# Reading mutations at a nanobody's interface with a DUF1844 protein

The target is a bacterial protein containing a DUF1844 domain. The site of interest is a largely helical surface flanked by proline-containing loops.

Target sequence: MEEKERREELPPVNFSMFVLSLNTSALVHLGELPDPHTQEKKKNLPLAKQTIDILDMLKEKTRGNLTREEEKLLDSILYELRMIFLRVSGQ

Starting nanobody (VHH) sequence: QVQLQESGGGLVQPGGSLRLSCAASGFTSSNYFLSWVRQAPGEGREWVSSIYLRYGLTYYADSVKGRFTIARDNVKNTLYLLMDSLKSDDTAVYYCARATLFFLNYYYDYWGQGTQVTVSS

Folding the sequences together gives this model.
Amino acid sequence: MEEKERREELPPVNFSMFVLSLNTSALVHLGELPDPHTQEKKKNLPLAKQTIDILDMLKEKTRGNLTREEEKLLDSILYELRMIFLRVSGQ
Amino acid sequence: QVQLQESGGGLVQPGGSLRLSCAASGFTSSNYFLSWVRQAPGEGREWVSSIYLRYGLTYYADSVKGRFTIARDNVKNTLYLLMDSLKSDDTAVYYCARATLFFLNYYYDYWGQGTQVTVSS
């Protein structure tokens, strides 16, 4: 039985927030952040890869349609997630 | 251990300004939001502003856009909320809180104790 989260605490909806949400999901599956529901760090590399592939697909589907700041964010996220994936998967 | 401590609240006249501070420590990752969330007497919590630490991206509730500025000093690990053009509706306890964004919802795991801001003539 968990807390009611107030609707007033919801973040704005925009592209940057959406990709940051996916970044969190990838980091959780990489074992870099605890899952917010269980508070445990647990690697699931197939799901991490899937989430990174979703971000890759978004980059392709949005080509030519992002602001400069949105493009920099998505590129930074993808670069950093790929580097973490390589480090974690070499185990 | 993660600790958040707010300061800088006080009594101010309408149209006045305040700067709130949140001393943050114990973070092992920069992949978190730090948020200002306020609670007026008799009301629920209202999200005010957030910054994503790793990329420095900032976000504001519509009610405060153009009047409030969130900023962070990475050297001091201190979050600020610069509040200008204050109105009576801004009267509240202001909390600093750490969050992750998961499925487009903030999940708060640590909260400060709050600092009171009172805007009255």

Numbering runs sequentially along each chain and follows no antibody scheme. Every structure here is predicted, and every binding outcome is computed from those models, not measured.

At the start, the binder's CDR1 lies against target L27 and L33, its CDR2 reaches from target M17 to E80, and its CDR3 spans target P11 to H37. Each mutant is a change to the binder, built on and compared with the parent, the best design so far.

## CDR1 and the helix beneath CDR3

S29->W replaces a CDR1 serine that only grazes target L33. The predicted consequence is weakened binding. The tryptophan finds no lasting partner on the target. The contacts do not explain the loss, though so bulky a residue may disturb the loop.

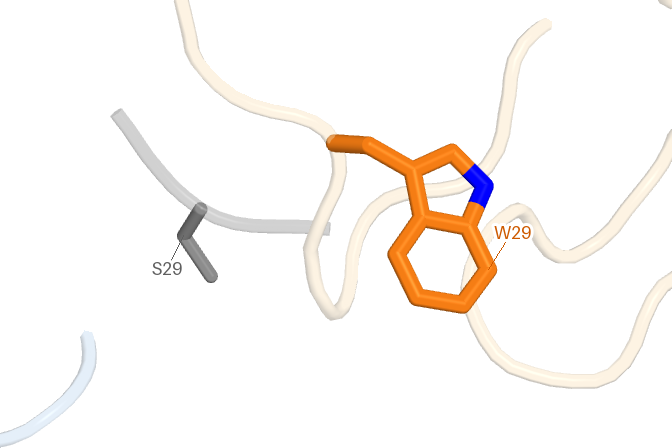
S29->W, with the old binder overlaid on the new pose and no target residue near enough to draw; close-ups show old side chains in gray, new ones in orange and target residues in blue. In every panel, a dashed line is a polar contact in that particular model; some don't hold up in repeat predictions, and the text doesn't count them.

N31->Y/N105->K changes a CDR1 asparagine resting on target L27 and L33 and a CDR3 asparagine brushing target L10 and P11. With both in place, the target is predicted to be engaged better than by the parent, and this mutant takes over that role. Binder Y31 keeps both leucine contacts, K105 has no stable partner, and binder L104 now reaches target M17. The ring plausibly covers the leucines better than a small amide does, but the mutations' effects cannot be separated.

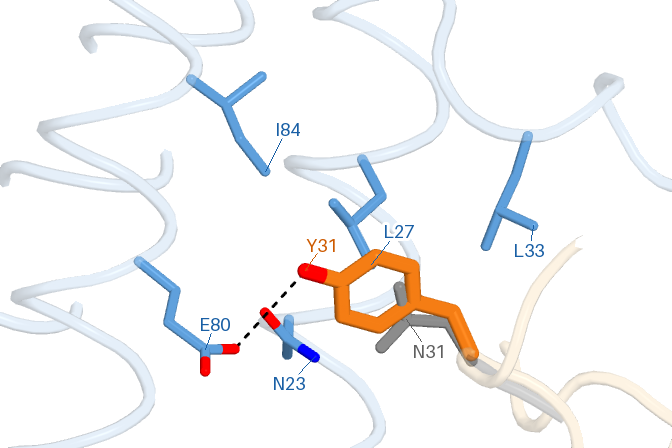
N31->Y beside target N23, L27, L33, E80 and I84.

L101->P alters a CDR3 leucine that nestles among target P11, M17, L20 and S21 and makes a backbone hydrogen bond to target T24. This mutant is one to drop, as it is predicted to bind worse. Proline retains the hydrogen bond but packs only against L20. Binder Y52 and F103 lose hydrogen bonds, and a new salt bridge from binder E43 to target R7 apparently does not compensate. Proline is probably too compact and rigid to fill this hydrophobic patch.

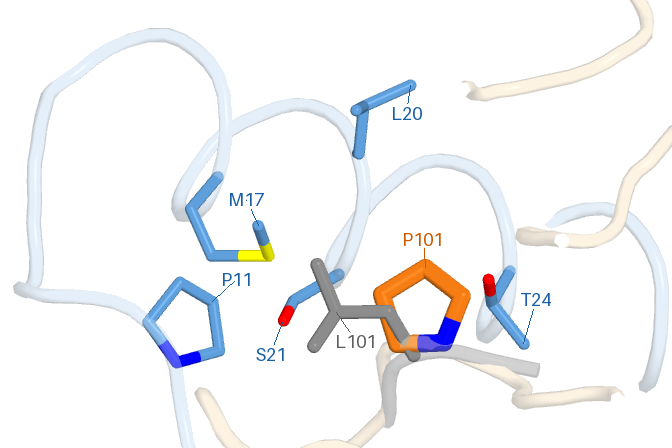
L101->P among target P11, M17, L20, S21 and T24.

R54->D/L104->N replaces a CDR2 arginine salt-bridged to target E80 and a CDR3 leucine that touches target M17 and S21, with a backbone hydrogen bond to the serine. If this pair goes ahead, the parent is expected to be the better binder by far. Binder D54 puts a negative charge beside E80, while N104 merely skims target L10 and P11. Charge repulsion and lost nonpolar packing are both likely costs.

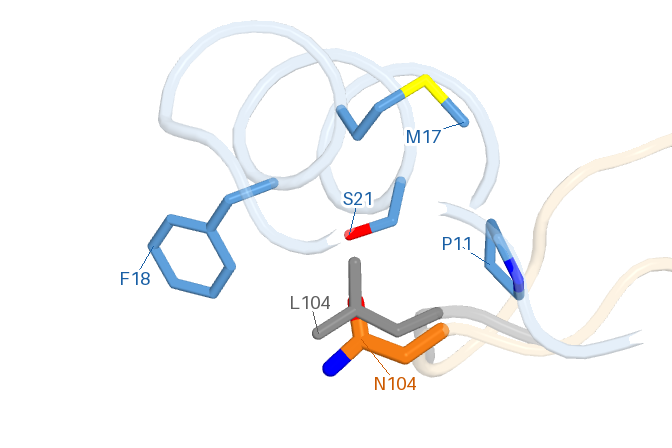
L104->N near target P11, M17, F18 and S21.

## Aromatic side chains around the site

Y106->F removes the hydroxyl from a CDR3 ring lying against target P11. The computed consequence is strengthened binding, and the mutant becomes the parent. Binder F106 keeps P11 and adds target M17. Because nothing else is mutated, the gain belongs to this position, where a wholly nonpolar ring probably settles more easily between proline and methionine.

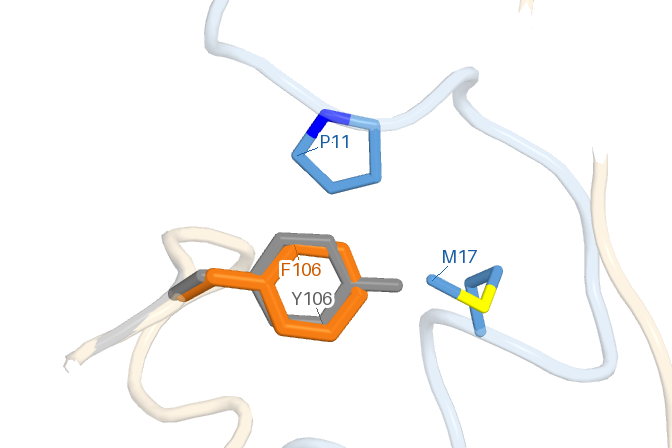
Y106->F with target P11 and M17.

Y55->G/F102->R replaces two binder rings. In CDR2, Y55 lies across target L20, L73, S76, I77 and E80 and hydrogen-bonds to the glutamate; in CDR3, F102 meets target S25 and P36. With these mutations, the modelled binder engages the target worse than the parent does. G55 holds no persistent contact, whereas R102 adds packing against target T24 and V28, a hydrogen bond to S25 and a salt bridge to D35. Losing the tyrosine seems to outweigh whatever the arginine offers.

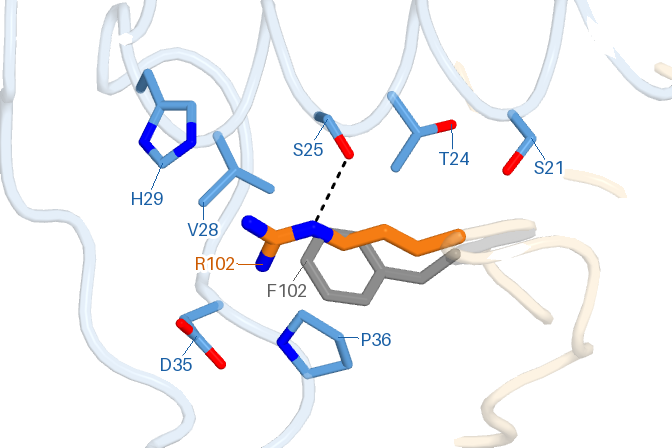
F102->R with target residues including T24, S25, V28, D35 and P36.

Y31->G/F106->Y strips the CDR1 ring from target L27 and L33 and returns the hydroxyl to the CDR3 ring on target P11 and M17. The mutant is dropped for weaker predicted binding. Glycine hardly reaches the leucines, and binder Y106 loses M17. The tyrosine's disadvantage has already appeared in isolation, and uncovering the leucines may add to it.

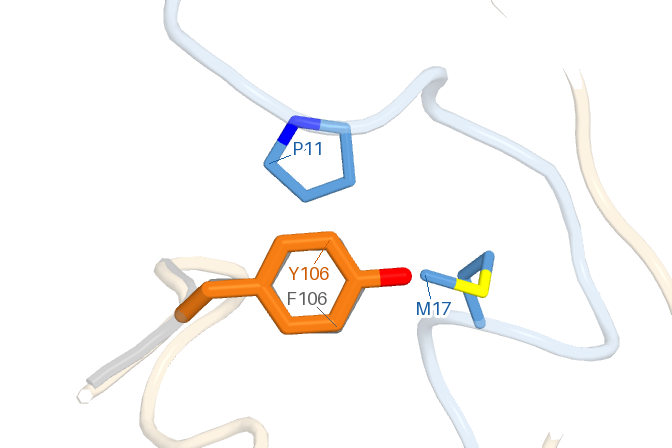
F106->Y with target P11 and M17.

Y31->K puts a flexible, charged side chain where the binder's tyrosine covers target L27 and L33. If it goes ahead, the parent is predicted to remain the better binder. Lysine still touches both leucines and forms a salt bridge with target E32, while binder Y59 loses its packing against target S16. An exposed ion pair competes with water, so it may be worth less here than a broad ring on a nonpolar surface.

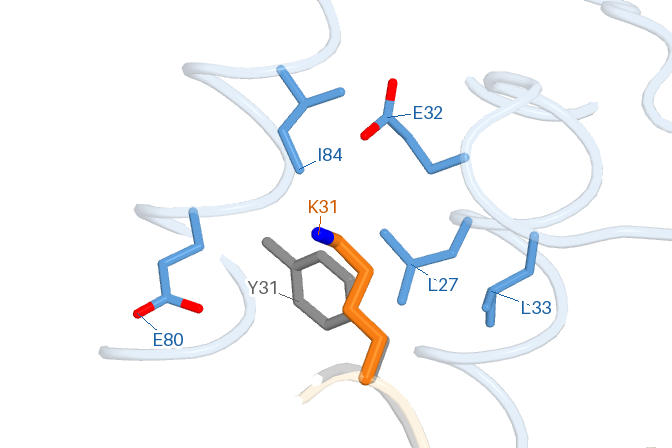
Y31->K beside target L27, E32, L33, E80 and I84.

## The target's loops and the M17 patch

T100->I changes a CDR3 threonine in glancing contact with target T24, L33 and P36. The predicted consequence is roughly preserved binding, so the parent stays. Isoleucine sits snugly against those same residues. The contacts alone do not say why this brings no gain, a reminder that closer packing need not improve a design.

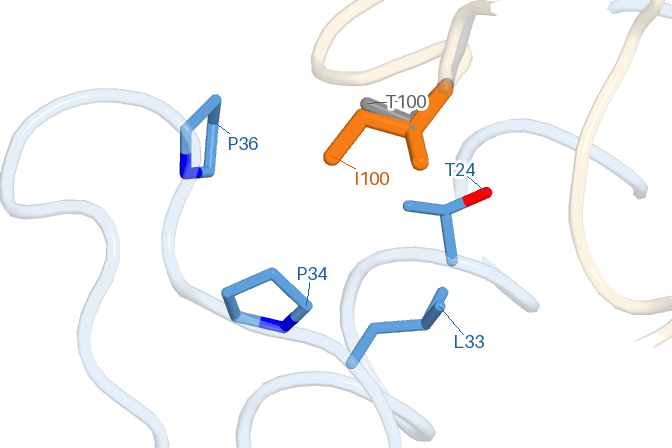
T100->I near target T24, L33, P34 and P36.

Y59->F/F106->D alters a CDR2 tyrosine that lies on target S16, M17 and L20 and hydrogen-bonds to the serine, along with the CDR3 ring on target P11 and M17. With the pair in place, predicted engagement is worse than the parent's. Binder F59 keeps the packing without the hydrogen bond, and both D106 and binder L104 lose M17. A carboxylate beside this nonpolar patch is the likelier problem, though neither change is tested alone.

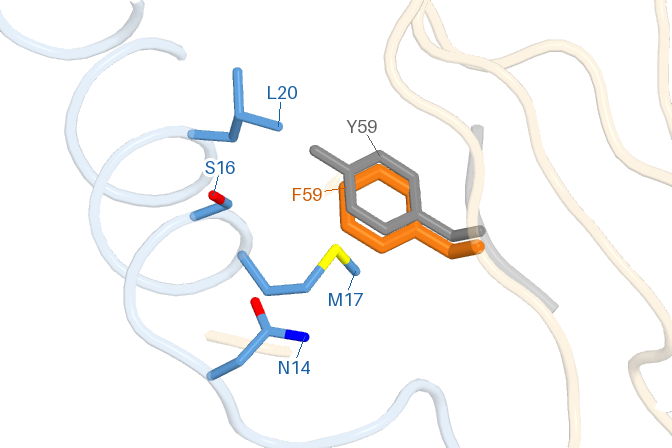
Y59->F with target N14, S16, M17 and L20.

L101->I/F103->G changes two CDR3 residues. Binder L101 currently touches target M17, L20 and S21, with a backbone hydrogen bond to T24, and binder F103 has a backbone hydrogen bond to target S21. This mutant is a keeper: it is predicted to bind better and becomes the parent. I101 retains the leucine's contacts and adds target P11, while G103 only brushes S21.

The changes spread further. Binder Y31 gains a hydrogen bond to target E80, the binder's framework residues R45 and W47 meet target E8, and binder L104 releases its packing on M17 and its bond to S21. A β-branched side chain near a flexible glycine may let CDR3 reseat the nanobody, but the credit goes to the pair.

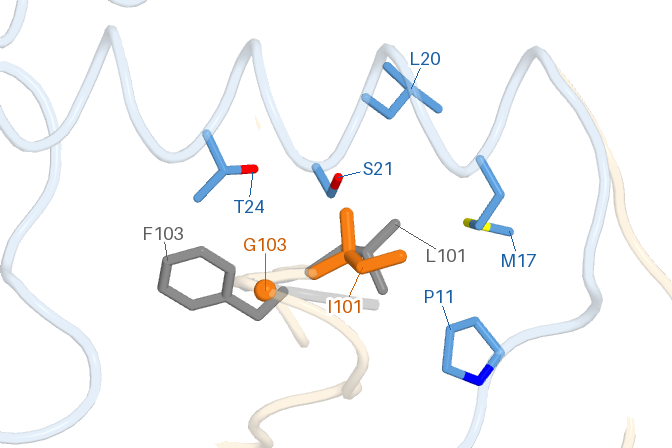
L101->I/F103->G among target P11, M17, L20, S21 and T24.

R54->K/F106->L makes two conservative swaps. Binder R54 pairs with target E80, and binder F106 rests on target E9, P11 and M17, sharing a main-chain hydrogen bond with E9. If both go ahead, the parent is expected to bind far better than the mutant. Lysine keeps the salt bridge and leucine keeps the main-chain bond, but L106 no longer reaches M17, and the framework loses packing against target R7 and E8. Matching charge or hydrophobicity apparently does not suffice when shape changes.

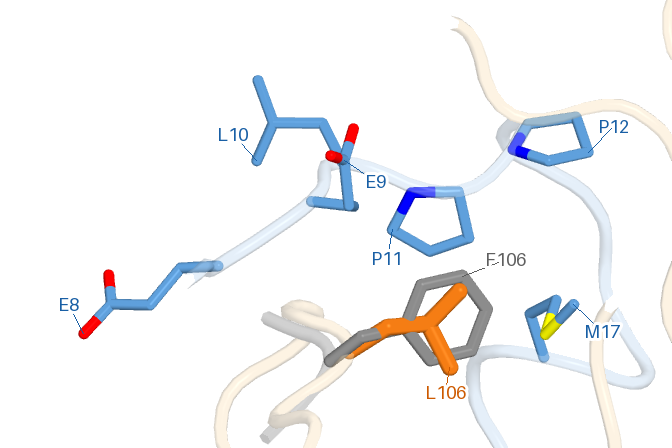
F106->L beside target E8, E9, L10, P11, P12 and M17.

## The binder's interface tyrosines

Y59->N shortens the CDR2 side chain that now lies on target P12, S16 and M17 and hydrogen-bonds to S16. The modelled consequence is essentially preserved binding, and the parent is retained. Asparagine keeps P12 and M17 and hydrogen-bonds to target N14 instead, while binder L57 shifts from target L73 to S16. One polar contact seems able to stand in for another here.

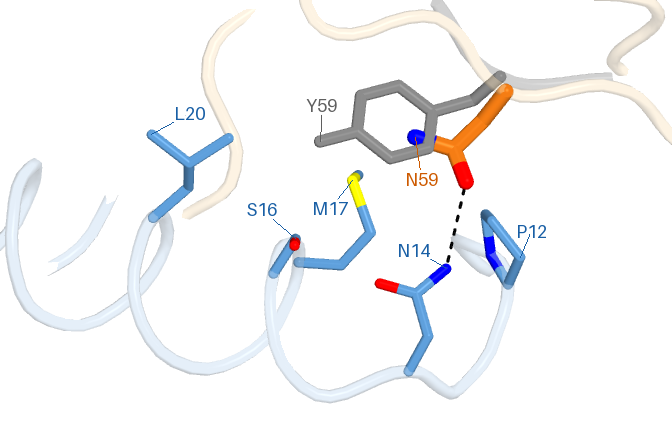
Y59->N with target P12, N14, S16, M17 and L20.

Y31->P replaces the CDR1 tyrosine that covers target L27 and L33 and bonds to target E80. With proline in place, the target is predicted to be engaged far worse than by the parent. Proline still touches the leucines, but the hydrogen bond disappears, binder Y32 leaves target L33, and the framework loses packing on target E8. Besides removing the aromatic ring, proline probably forces an awkward shape on CDR1.

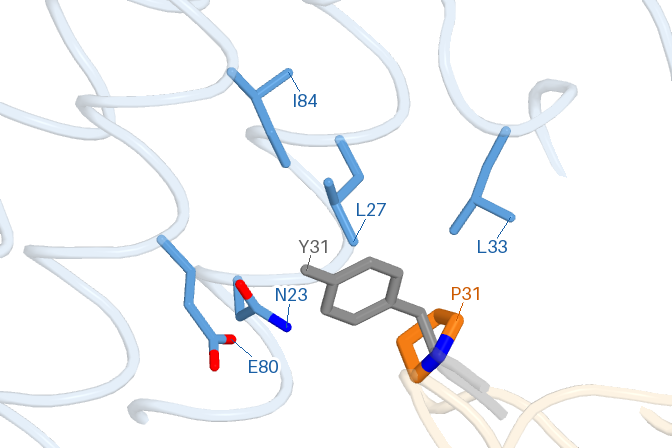
Y31->P beside target N23, L27, L33, E80 and I84.

Y55->V/Y107->F changes the CDR2 tyrosine spanning target L20, L73, S76, I77 and E80, and a CDR3 tyrosine against target P36 and H37. They hydrogen-bond to E80 and H37, respectively. The mutant is set aside, with worse computed binding. Valine manages only a faint contact with L73, while F107 keeps its packing and loses its hydrogen bond. Binder K105 also loses a salt bridge to target E9. The space vacated at binder position 55 looks like the main cost.

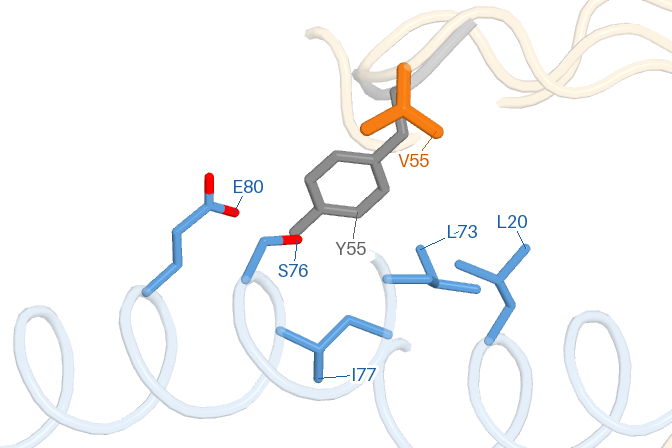
Y55->V facing target L20, L73, S76, I77 and E80.

Y107->I changes only the binder tyrosine that rests on target P36 and H37 and bonds to the histidine. If it goes ahead, the parent is predicted to be about matched as a binder, so the mutation is not carried forward. Isoleucine keeps the packing without the hydrogen bond. Both ring and hydroxyl seem dispensable here, which supports attributing the previous loss to Y55->V.

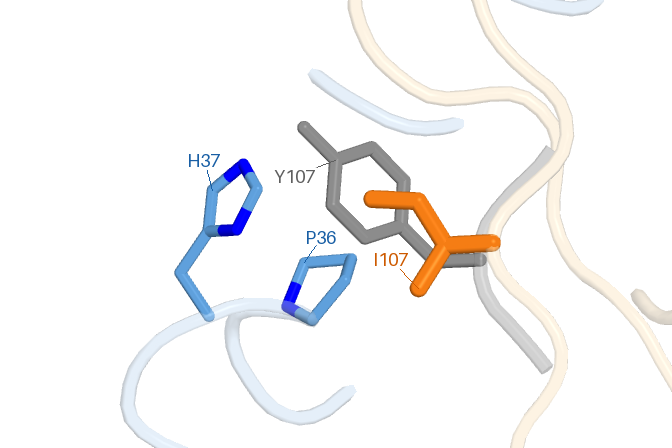
Y107->I against target P36 and H37.

## The helical face from target M17 to V28

R54->K/I101->Y alters the binder arginine paired with target E80 and the isoleucine seated among target P11, M17, L20 and S21. The expected consequence is weakened binding. The salt bridge survives, as does the backbone hydrogen bond from position 101 to target T24, but Y101 loses L20 and binder Y31 loses its bond to E80. Tyrosine may be too large for this seat, although the lysine could also contribute.

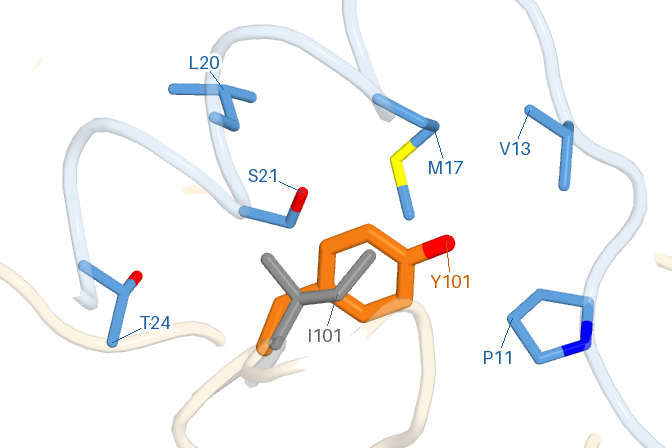
I101->Y among target P11, V13, M17, L20, S21 and T24.

L57->P/I101->L replaces a CDR2 leucine touching target L73 and restores leucine to the seat on target P11, M17, L20 and S21. With both present, modelled engagement falls below the parent's. Proline leaves L73 and only skims L20, while L101 keeps the isoleucine's partners. The bond from binder Y31 to target E80 and some framework packing are also lost. Proline may distort CDR2, and the leucine's different branching may shift the pose.

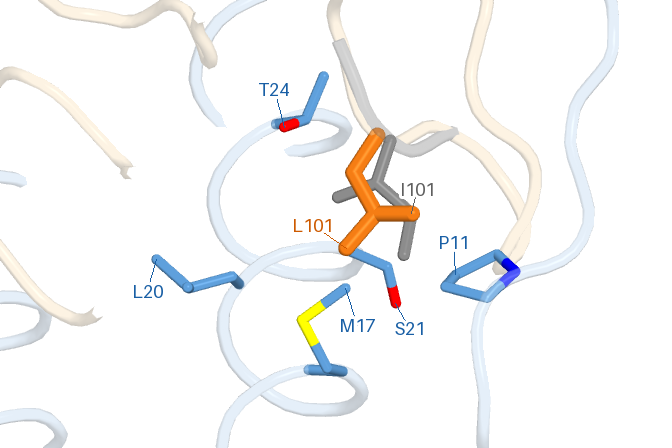
I101->L among target P11, M17, L20, S21 and T24.

Y31->L/F102->Y changes the CDR1 tyrosine that contacts target L27, L33 and E80, and the CDR3 ring lying across target T24, S25, V28, P36 and H37. This mutant is dropped, since it is predicted to bind worse. Binder L31 keeps the leucine contacts but cannot hydrogen-bond to E80, and Y102 has the same partners as before. Losing the tyrosine at position 31 fits the other results there, though a cost from the added hydroxyl cannot be excluded.

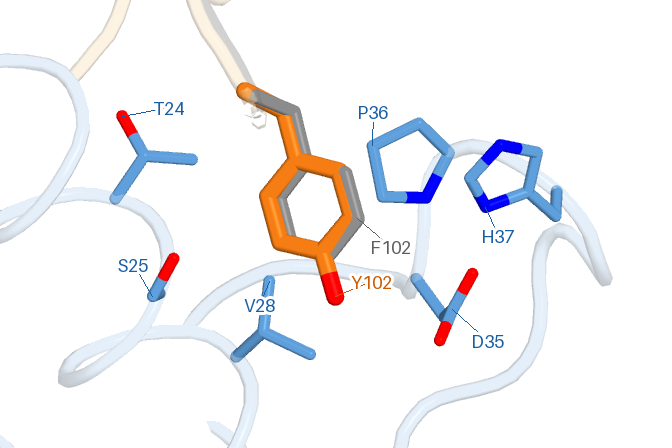
F102->Y with target T24, S25, V28, D35, P36 and H37.

## The whole interface

The best design of the series carries N31->Y/L101->I/F103->G/N105->K/Y106->F. It is predicted to bind far better than the starting nanobody, and its interface is modelled with confidence.

Its sequence: QVQLQESGGGLVQPGGSLRLSCAASGFTSSYYFLSWVRQAPGEGREWVSSIYLRYGLTYYADSVKGRFTIARDNVKNTLYLLMDSLKSDDTAVYYCARATIFGLKFYYDYWGQGTQVTVSS

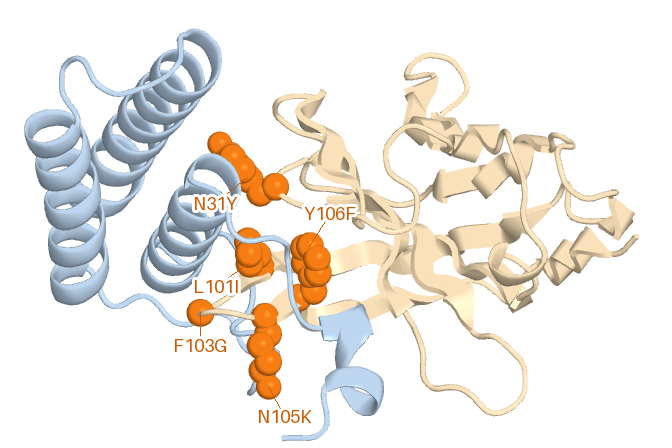
The whole final complex, with the target in pale blue, the binder in pale orange and side chains that differ from the start as orange spheres.

The predictions favor well-fitted nonpolar side chains over target P11, M17 and L20. That means phenylalanine at binder position 106 and a branched aliphatic residue at 101, with isoleucine faring best when accompanied by glycine at 103. They also favor tyrosine at binder positions 31 and 55, where each ring covers target leucines and hydrogen-bonds to target E80. Binder R54 adds a salt bridge to that glutamate and appears worth keeping, although it is only ever changed alongside another residue.

There is more freedom at binder positions 59, 100 and 107, which accept asparagine, isoleucine and isoleucine, respectively, with little predicted change. The models disfavor proline at binder positions 31 and 101, lysine at 31 and tryptophan at 29. Paired mutations also argue against proline at 57, small residues at 55, and negative charge beside target E80 or M17. Across this site, the predictions favor keeping the hydrophobic patches covered, even when an alternative offers a new salt bridge.